The target was a bacterial 6-carboxy-5,6,7,8-tetrahydropterin synthase, and the binder a 90-residue miniprotein.

Target sequence: MKIHHIQLSASYDIYASHILKNPKWNAQKNKKVFGHCARLHGHQYRAIVTVAGKINSESGMLINGYDLDALVKKHILEYLDHHHLNEADPFFKTHLPTAEWIAVFIFKKLKNKLPKNCKLTKVRVYETPNLYVDYPN

Starting binder sequence: MREETYTVHFTNAPSKDPDELKLHAFATRGGGSYPATEIRLSRRRPRRRFRLELEDGETLPVVARLTEEALRRLRRGRPPASREVTVEVR

A model of the two together, with the target as the first chain:
């Protein structure tokens, strides 16, 4: 019998505030490198998680979308959405909350929370509608 | 000229005072990057007037206020969520 593999992507909005500063730099260098993000401000981020695995022959699904939403809410959104990212998790004590490190954070937090038949293959984070990062690719 | 609608978001930041809610407020019109203002609300100061900076550099005078539910949670020693704050343009 042929085994059918599928990828499923789900999209989540994250409203969060952050400030990007290297404490070893003066204000001029921080402004030059980080621009407006060197001052406190907020973003509407969009995070897309992509999972892969086999279609279950009895249900016809890879994963129930409501179950995926619950896992993302529990492990990601409750920590990031409507939070100040710089102080939202110990991870951000050692990593500036850039879109790049947010994508890494989401991937690391979710990868071991999925059912065994699902593998997290990618996290995409839009910092603005026109700018995104992918992790691990 | 078209009227524009902003959505005001409050994000939580940790506070050392358990009776205090430290928030960062910003107004959005969709995706993007927006200036934010730090404010503090508590049982003793359940509302705050401030100027909310918009993306074009203009400011709006607003009042942020804890809901009655937020006040009940604070009286029971429980922190309110940012969604338990309302805002009114003045």
């Amino acid at each position: 019998m042929k085994i059918h593999h599928i990828q499923l992507s789900a999209s989540y909005d994250i409203y969060a505030s952050h400030i990007l500063k290297n404490p070893k730099w003066n204000a001029q260098k921080n402004k030059k490198v980080f621009g407006h993000c060197a001052r406190l401000h907020g973003h509407q981020y969009r995070a897309i998680v992509t999972v892969a695995g086999k279609i279950n022959s009895e249900s016809g699904m890879l994963i129930n979308g409501y179950d995926l939403d619950a896992l993302v809410k529990k492990h990601i959104l409750e920590y990031l959405d409507h939070h100040h990212l710089n102080e939202a998790d110990p991870f951000f004590k050692t990593h500036l909350p850039t879109a790049e490190w947010i994508a890494v954070f989401i991937f690391k937090k979710l990868k071991n929370k999925l059912p065994k038949n699902c593998k997290l293959t990618k996290v995409r984070v839009y910092e603005t509608p026109n700018l995104y990062v992918d992790y691990p690719n | 000229m078209r009227e524009e609608t902003y959505t005001v978001h409050f994000t939580n930041a940790p506070s050392k005072d358990p009776d205090e809610l430290k928030l960062h407020a910003f107004a959005t019109r969709g995706g993007g990057s927006y200036p934010a203002t730090e404010i503090r609300l508590s049982r003793r100061r359940p509302r705050r007037r401030f100027r909310l900076e918009l993306e074009d550099g203009e400011t709006l005078p607003v009042v942020a206020r804890l809901t009655e539910e937020a006040l009940r949670r604070l009286r029971r020693g429980r922190p309110p969520a940012s969604r338990e704050v309302t805002v009114e343009v003045r």

The site comprised the target's strand segments Y15–S17, H41–R46 and Y126–T128, together with nearby loop residues including L40, H82–H84, E87 and P129. The binder met it with three strands and adjoining loops. The first strand ran along the target's H82–H84, the second lay against its Y15–S17, and the third paired with its G42 and Q44 through backbone hydrogen bonds.

All structures here were modeled, so every effect on binding is a prediction rather than a measurement. Each design was compared with the reference, meaning the best design up to that point. Mutations are always in the binder, and the residues they contact are the target's.

## Design 1: G31I

G31, in the loop before the binder's third strand, made a backbone hydrogen bond to Q44. Replacing it with isoleucine was predicted to stabilize the complex, and G31I became part of the reference. The new side chain packed against R46, Y126, T128 and P129, while the binder's T28 and G30 picked up hydrogen bonds to Q44. Isoleucine probably covered nonpolar surface that glycine could not reach.

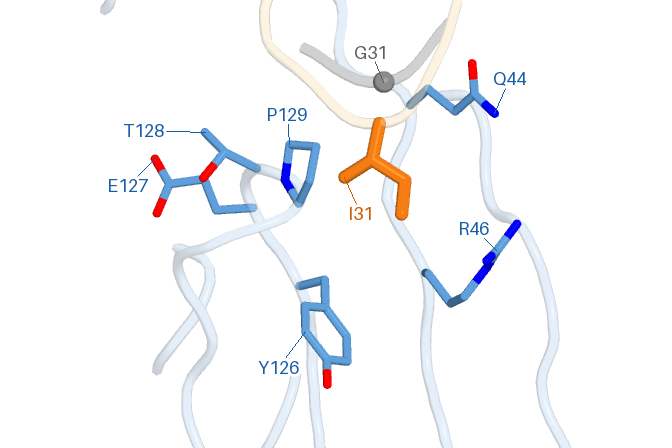
G31I beside the target's Q44, R46 and Y126–P129, with the old residue gray, the new side chain orange and target residues blue. Only one of the repeated predictions is pictured each time, with dashes for its possible hydrogen bonds; only those that persist from model to model count as bonds in the text.

## Design 2: G32N

G32, in the third strand, hydrogen-bonded through its backbone to H43 and Q44. With asparagine there, the binder was predicted to bind far worse. N32 made no stable contact, and the binder's I31 lost its packing on R46. This close backbone approach may have left no room for a side chain.

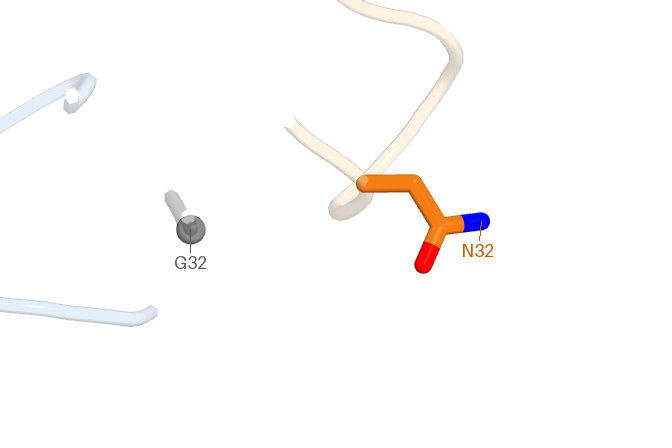
G32N, with the old binder superimposed on the new pose and no target residue near enough to show.

## Design 3: G30L

The backbone of loop residue G30 hydrogen-bonded to Q44. Leucine was predicted to be very harmful. The complex could not be modeled with confidence, so no contacts could be interpreted. The loop may have needed glycine's small size or its unusual backbone freedom.

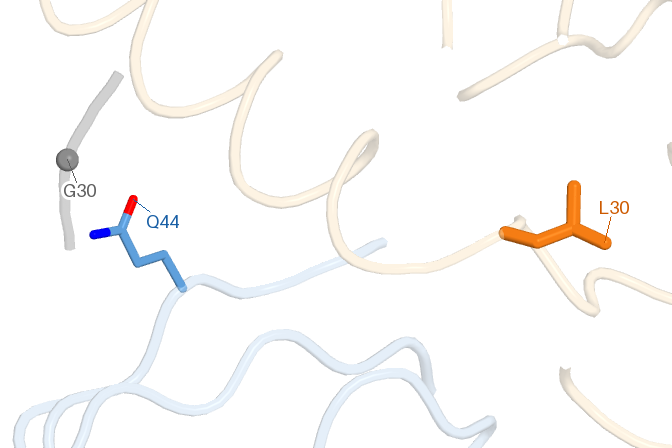
G30L superimposed on the earlier design's pose, next to the target's Q44.

## Design 4: N12L

In the first strand, N12 made backbone hydrogen bonds with H82 and H84. The leucine design was predicted to bind better and became the reference. L12 only grazed H84 and no longer showed those bonds, although the binder's T11 gained packing on H84. The contacts did not readily explain the gain; leucine may simply have suited the strand conformation better than asparagine.

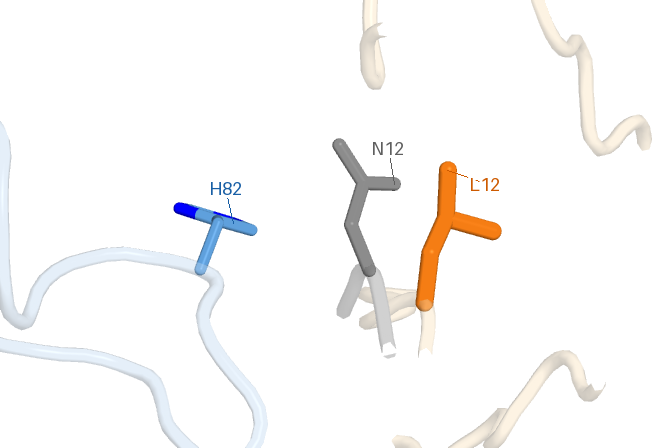
N12L near the target's H82.

## Design 5: I31M

I31 rested on R46, Y126, T128 and P129. Methionine was predicted to destabilize the complex, even though it kept all four partners and added Q44. A flexible chain generally costs more to immobilize than a compact, branched one, which may have outweighed the extra reach.

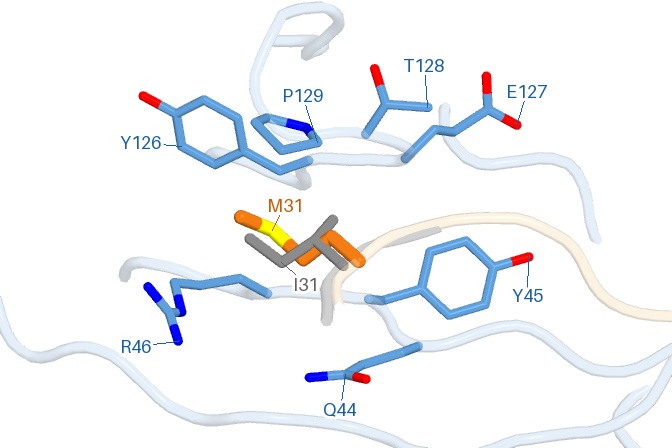
I31M among the target's Q44, R46 and Y126–P129.

## Design 6: T28D

T28, in the second strand, both packed against Q44 and hydrogen-bonded to it. The prediction for aspartate was much worse binding. D28 merely brushed Y15 and Q44, losing both interactions. Aspartate lacks threonine's methyl group and hydroxyl donor, and its charge was probably costly to shield from water here.

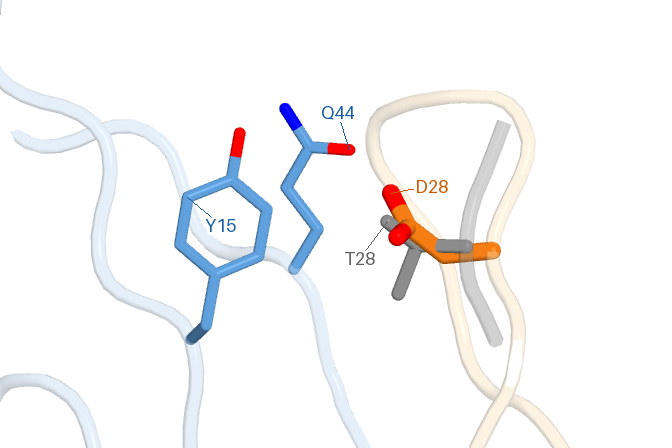
T28D beside the target's Y15 and Q44.

## Design 7: F26T

F26, also in the second strand, lay against Y15, A16 and G42. Threonine was predicted to destabilize the complex severely. T26 still touched Y15 and G42 and hydrogen-bonded to Y15, but both it and the binder's T11 lost contact with A16. A new polar bond apparently could not replace the ring's broad nonpolar surface.

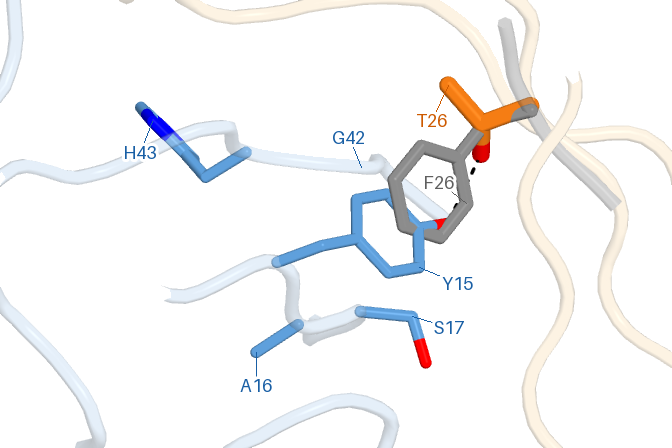
F26T against the target's Y15–S17, G42 and H43.

## Design 8: A13I

A13, in the first strand, packed on H84. Enlarging it to isoleucine was predicted to be harmful. I13 found no additional partner, while the binder's H9 lost packing on H82 and its T11 lost packing on S17 and H84. The added bulk may have shifted the strand.

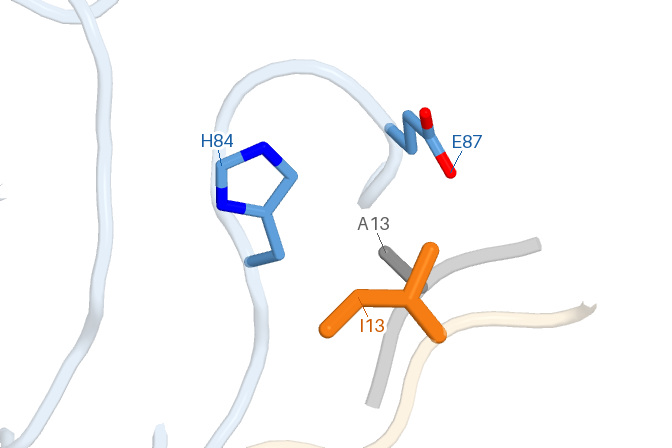
A13I near the target's H84 and E87.

## Design 9: S33W

S33, in the third strand, made only glancing contact with H36, H41, G42, H43 and E127. The tryptophan design was predicted to bind worse. W33 nevertheless packed on Y15, G42, H43 and Q44 and formed a backbone hydrogen bond with G42. These contacts did not explain the loss, though accommodating so large a ring may have strained the fit.

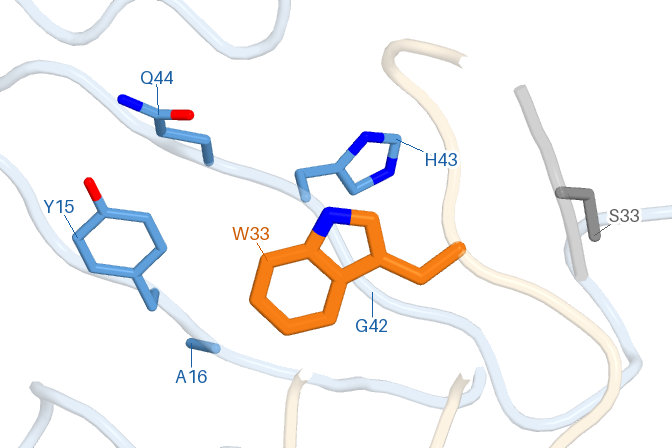
S33W by the target's Y15, A16 and G42–Q44, with the old binder superimposed on the new pose.

## Design 10: S33H

The same lightly engaged serine was changed to histidine, which was predicted to destabilize the complex. H33 packed on H43. In the binder's first strand, L12 recovered its backbone bonds, but H9 and T11 lost packing. The local gain may have come at the expense of fit elsewhere.

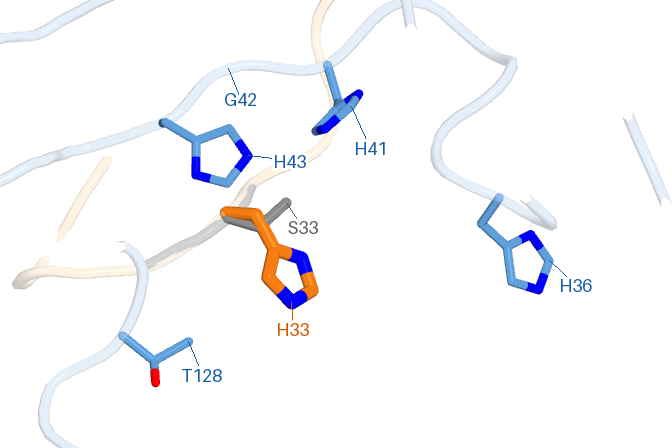
S33H near the target's H36, H41–H43 and T128.

## Design 11: F26Y

This mutation added a hydroxyl to the ring that lay on Y15, A16 and G42. It was predicted to be harmful. Y26 hydrogen-bonded to the backbone of A16 and H43 and packed on A16, G42 and H43, but gave up Y15. As with threonine, polar bonding seemed a poor trade for phenylalanine's complete set of packing partners.

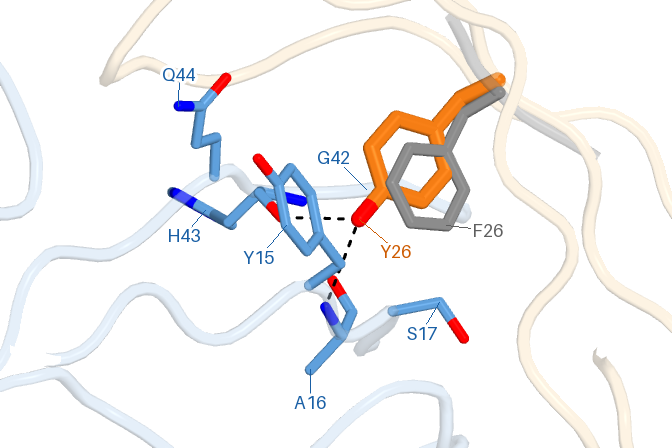
F26Y among the target's Y15–S17 and G42–Q44.

## Design 12: Y34L

Y34, in the third strand, paired with G42 through its backbone. With leucine, binding was predicted to be worse. The backbone bond survived, but the binder's H9, T11 and A13 lost packing along H82–H84. The tyrosine may have supported the binder's own sheet, since its direct contact offered no explanation.

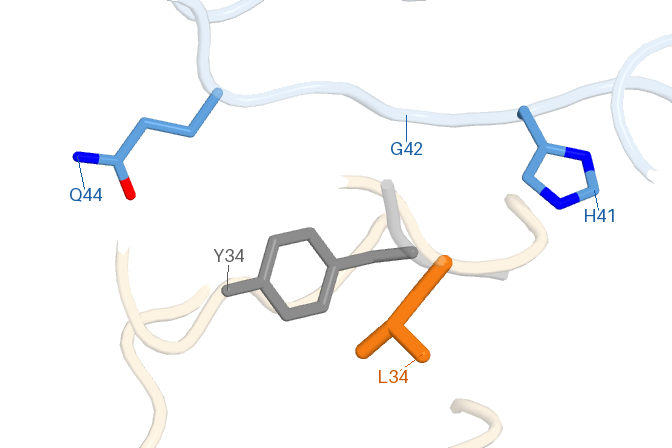
Y34L beside the target's H41, G42 and Q44.

## Design 13: S33N

Asparagine replaced the serine that skimmed H41–H43. This design too was predicted to bind worse. N33 packed on H41 and H43, while the first strand showed the same exchange of contacts as with histidine. Even a modest side chain could apparently add contact here without improving the overall fit.

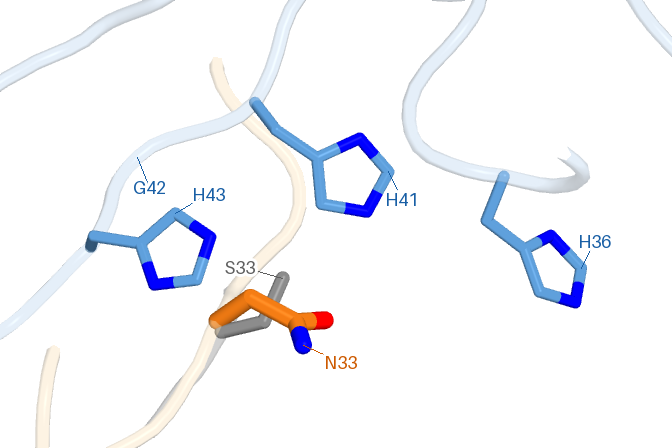
S33N near the target's H36 and H41–H43.

## Design 14: L12E

L12 had only a marginal contact with H84. Glutamate in its place was predicted to destabilize the complex. E12 made backbone bonds with H82 and H84, as asparagine had, so those bonds were not enough to make a design better. Leucine outperformed both polar residues, consistent with a preference for a nonpolar side chain on this strand.

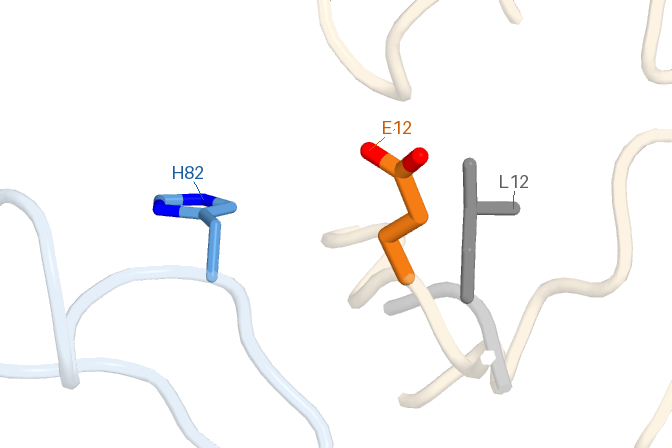
L12E near the target's H82.

## Design 15: S33R

S33, whose faint contacts included E127, was changed to arginine. The mutation was predicted to be harmless but no help, and serine was retained. R33 packed on H43, E127 and T128 and formed a salt bridge with E127. That charge pairing may have offset a cost of added bulk that tryptophan, histidine and asparagine could not recover.

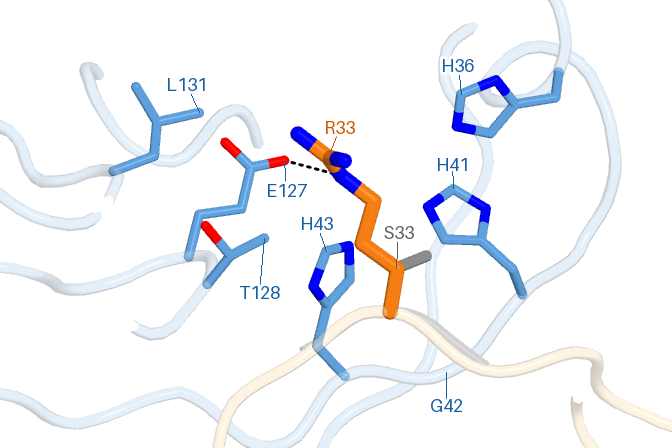
R33 replacing serine in S33R, near the target's H41–H43, E127 and T128.

## Design 16: I31K

Lysine replaced the isoleucine seated on R46, Y126, T128 and P129. The design was predicted to bind far worse. Of those partners, K31 kept only P129. A flexible, positively charged chain was probably ill suited to a packing site bordered by R46.

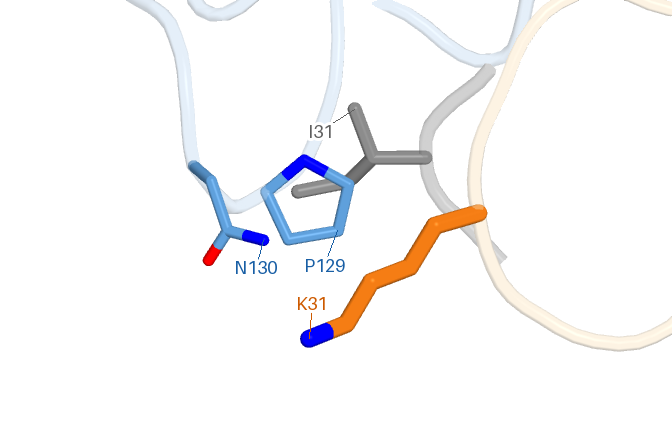
I31K near the target's P129 and N130, with the old binder superimposed on the new pose.

## Design 17: I31G

This mutation returned position 31 to glycine, removing the side chain that touched those same four residues. It was predicted to be strongly destabilizing. G31 scarcely reached Q44 and P129, supporting the inference that isoleucine's packing accounted for its advantage.

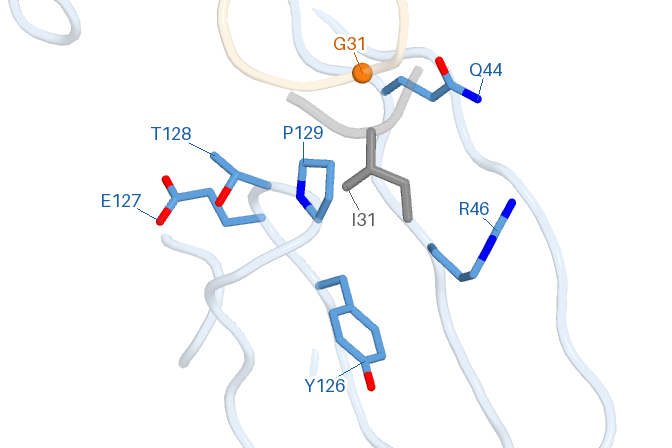
I31G beside the target's Q44, R46 and Y126–P129.

## Design 18: T11A

T11, in the first strand, packed among A16, S17 and H82–H84 and hydrogen-bonded to S17. Alanine was predicted to be helpful, and this design became the reference. A11 lost the hydrogen bond and the H84 contact but kept the other four partners. The binder's F10 and L12 gained backbone bonds to H82, while its H9 let go of that residue. The smaller side chain may have let the strand settle more comfortably against the loop.

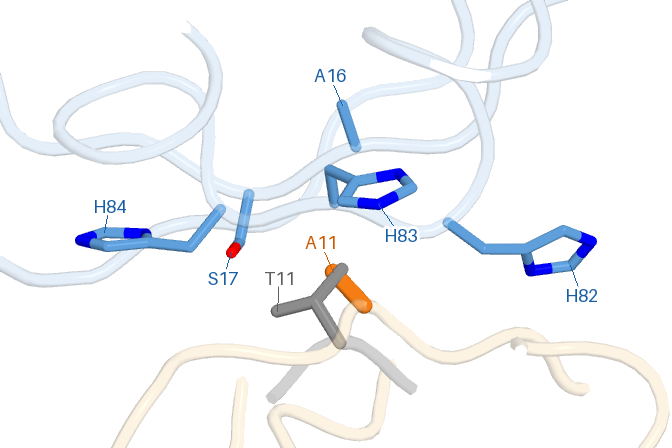
T11A among the target's A16, S17 and H82–H84.

## The best design

The best design carried T11A, N12L and G31I. It was predicted to bind far better than the starting binder, with a confidently modeled interface.

Final binder sequence: MREETYTVHFALAPSKDPDELKLHAFATRGIGSYPATEIRLSRRRPRRRFRLELEDGETLPVVARLTEEALRRLRRGRPPASREVTVEVR

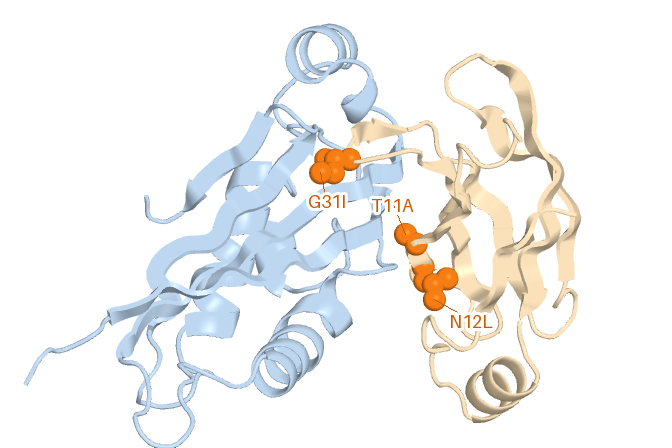
The final complex, with the target pale blue, the binder pale orange and the side chains that differ from the start shown as orange spheres.

## What this target wants

The predictions favored close backbone pairing supported by a few well-fitted side chains. At binder position 31, the preference was for branched, nonpolar isoleucine over the target's R46 and Y126–P129. At 26 it was for phenylalanine against Y15, A16 and G42, and at 28 for threonine engaging Q44. Glycine was favored at 30 and 32, where the backbone bonded to Q44.

Along the target's H82–H84 loop, the models favored alanine at binder positions 11 and 13, with leucine between them. Tyrosine was preferred to leucine at 34, and serine sufficed at 33, where arginine was only tolerated. The changes to avoid, on these predictions, were bulk at 13, 30 or 32, charge at 12, 28 or 31, and polar substitutes at 26. Extra contacts or hydrogen bonds alone were no reliable sign of better predicted binding.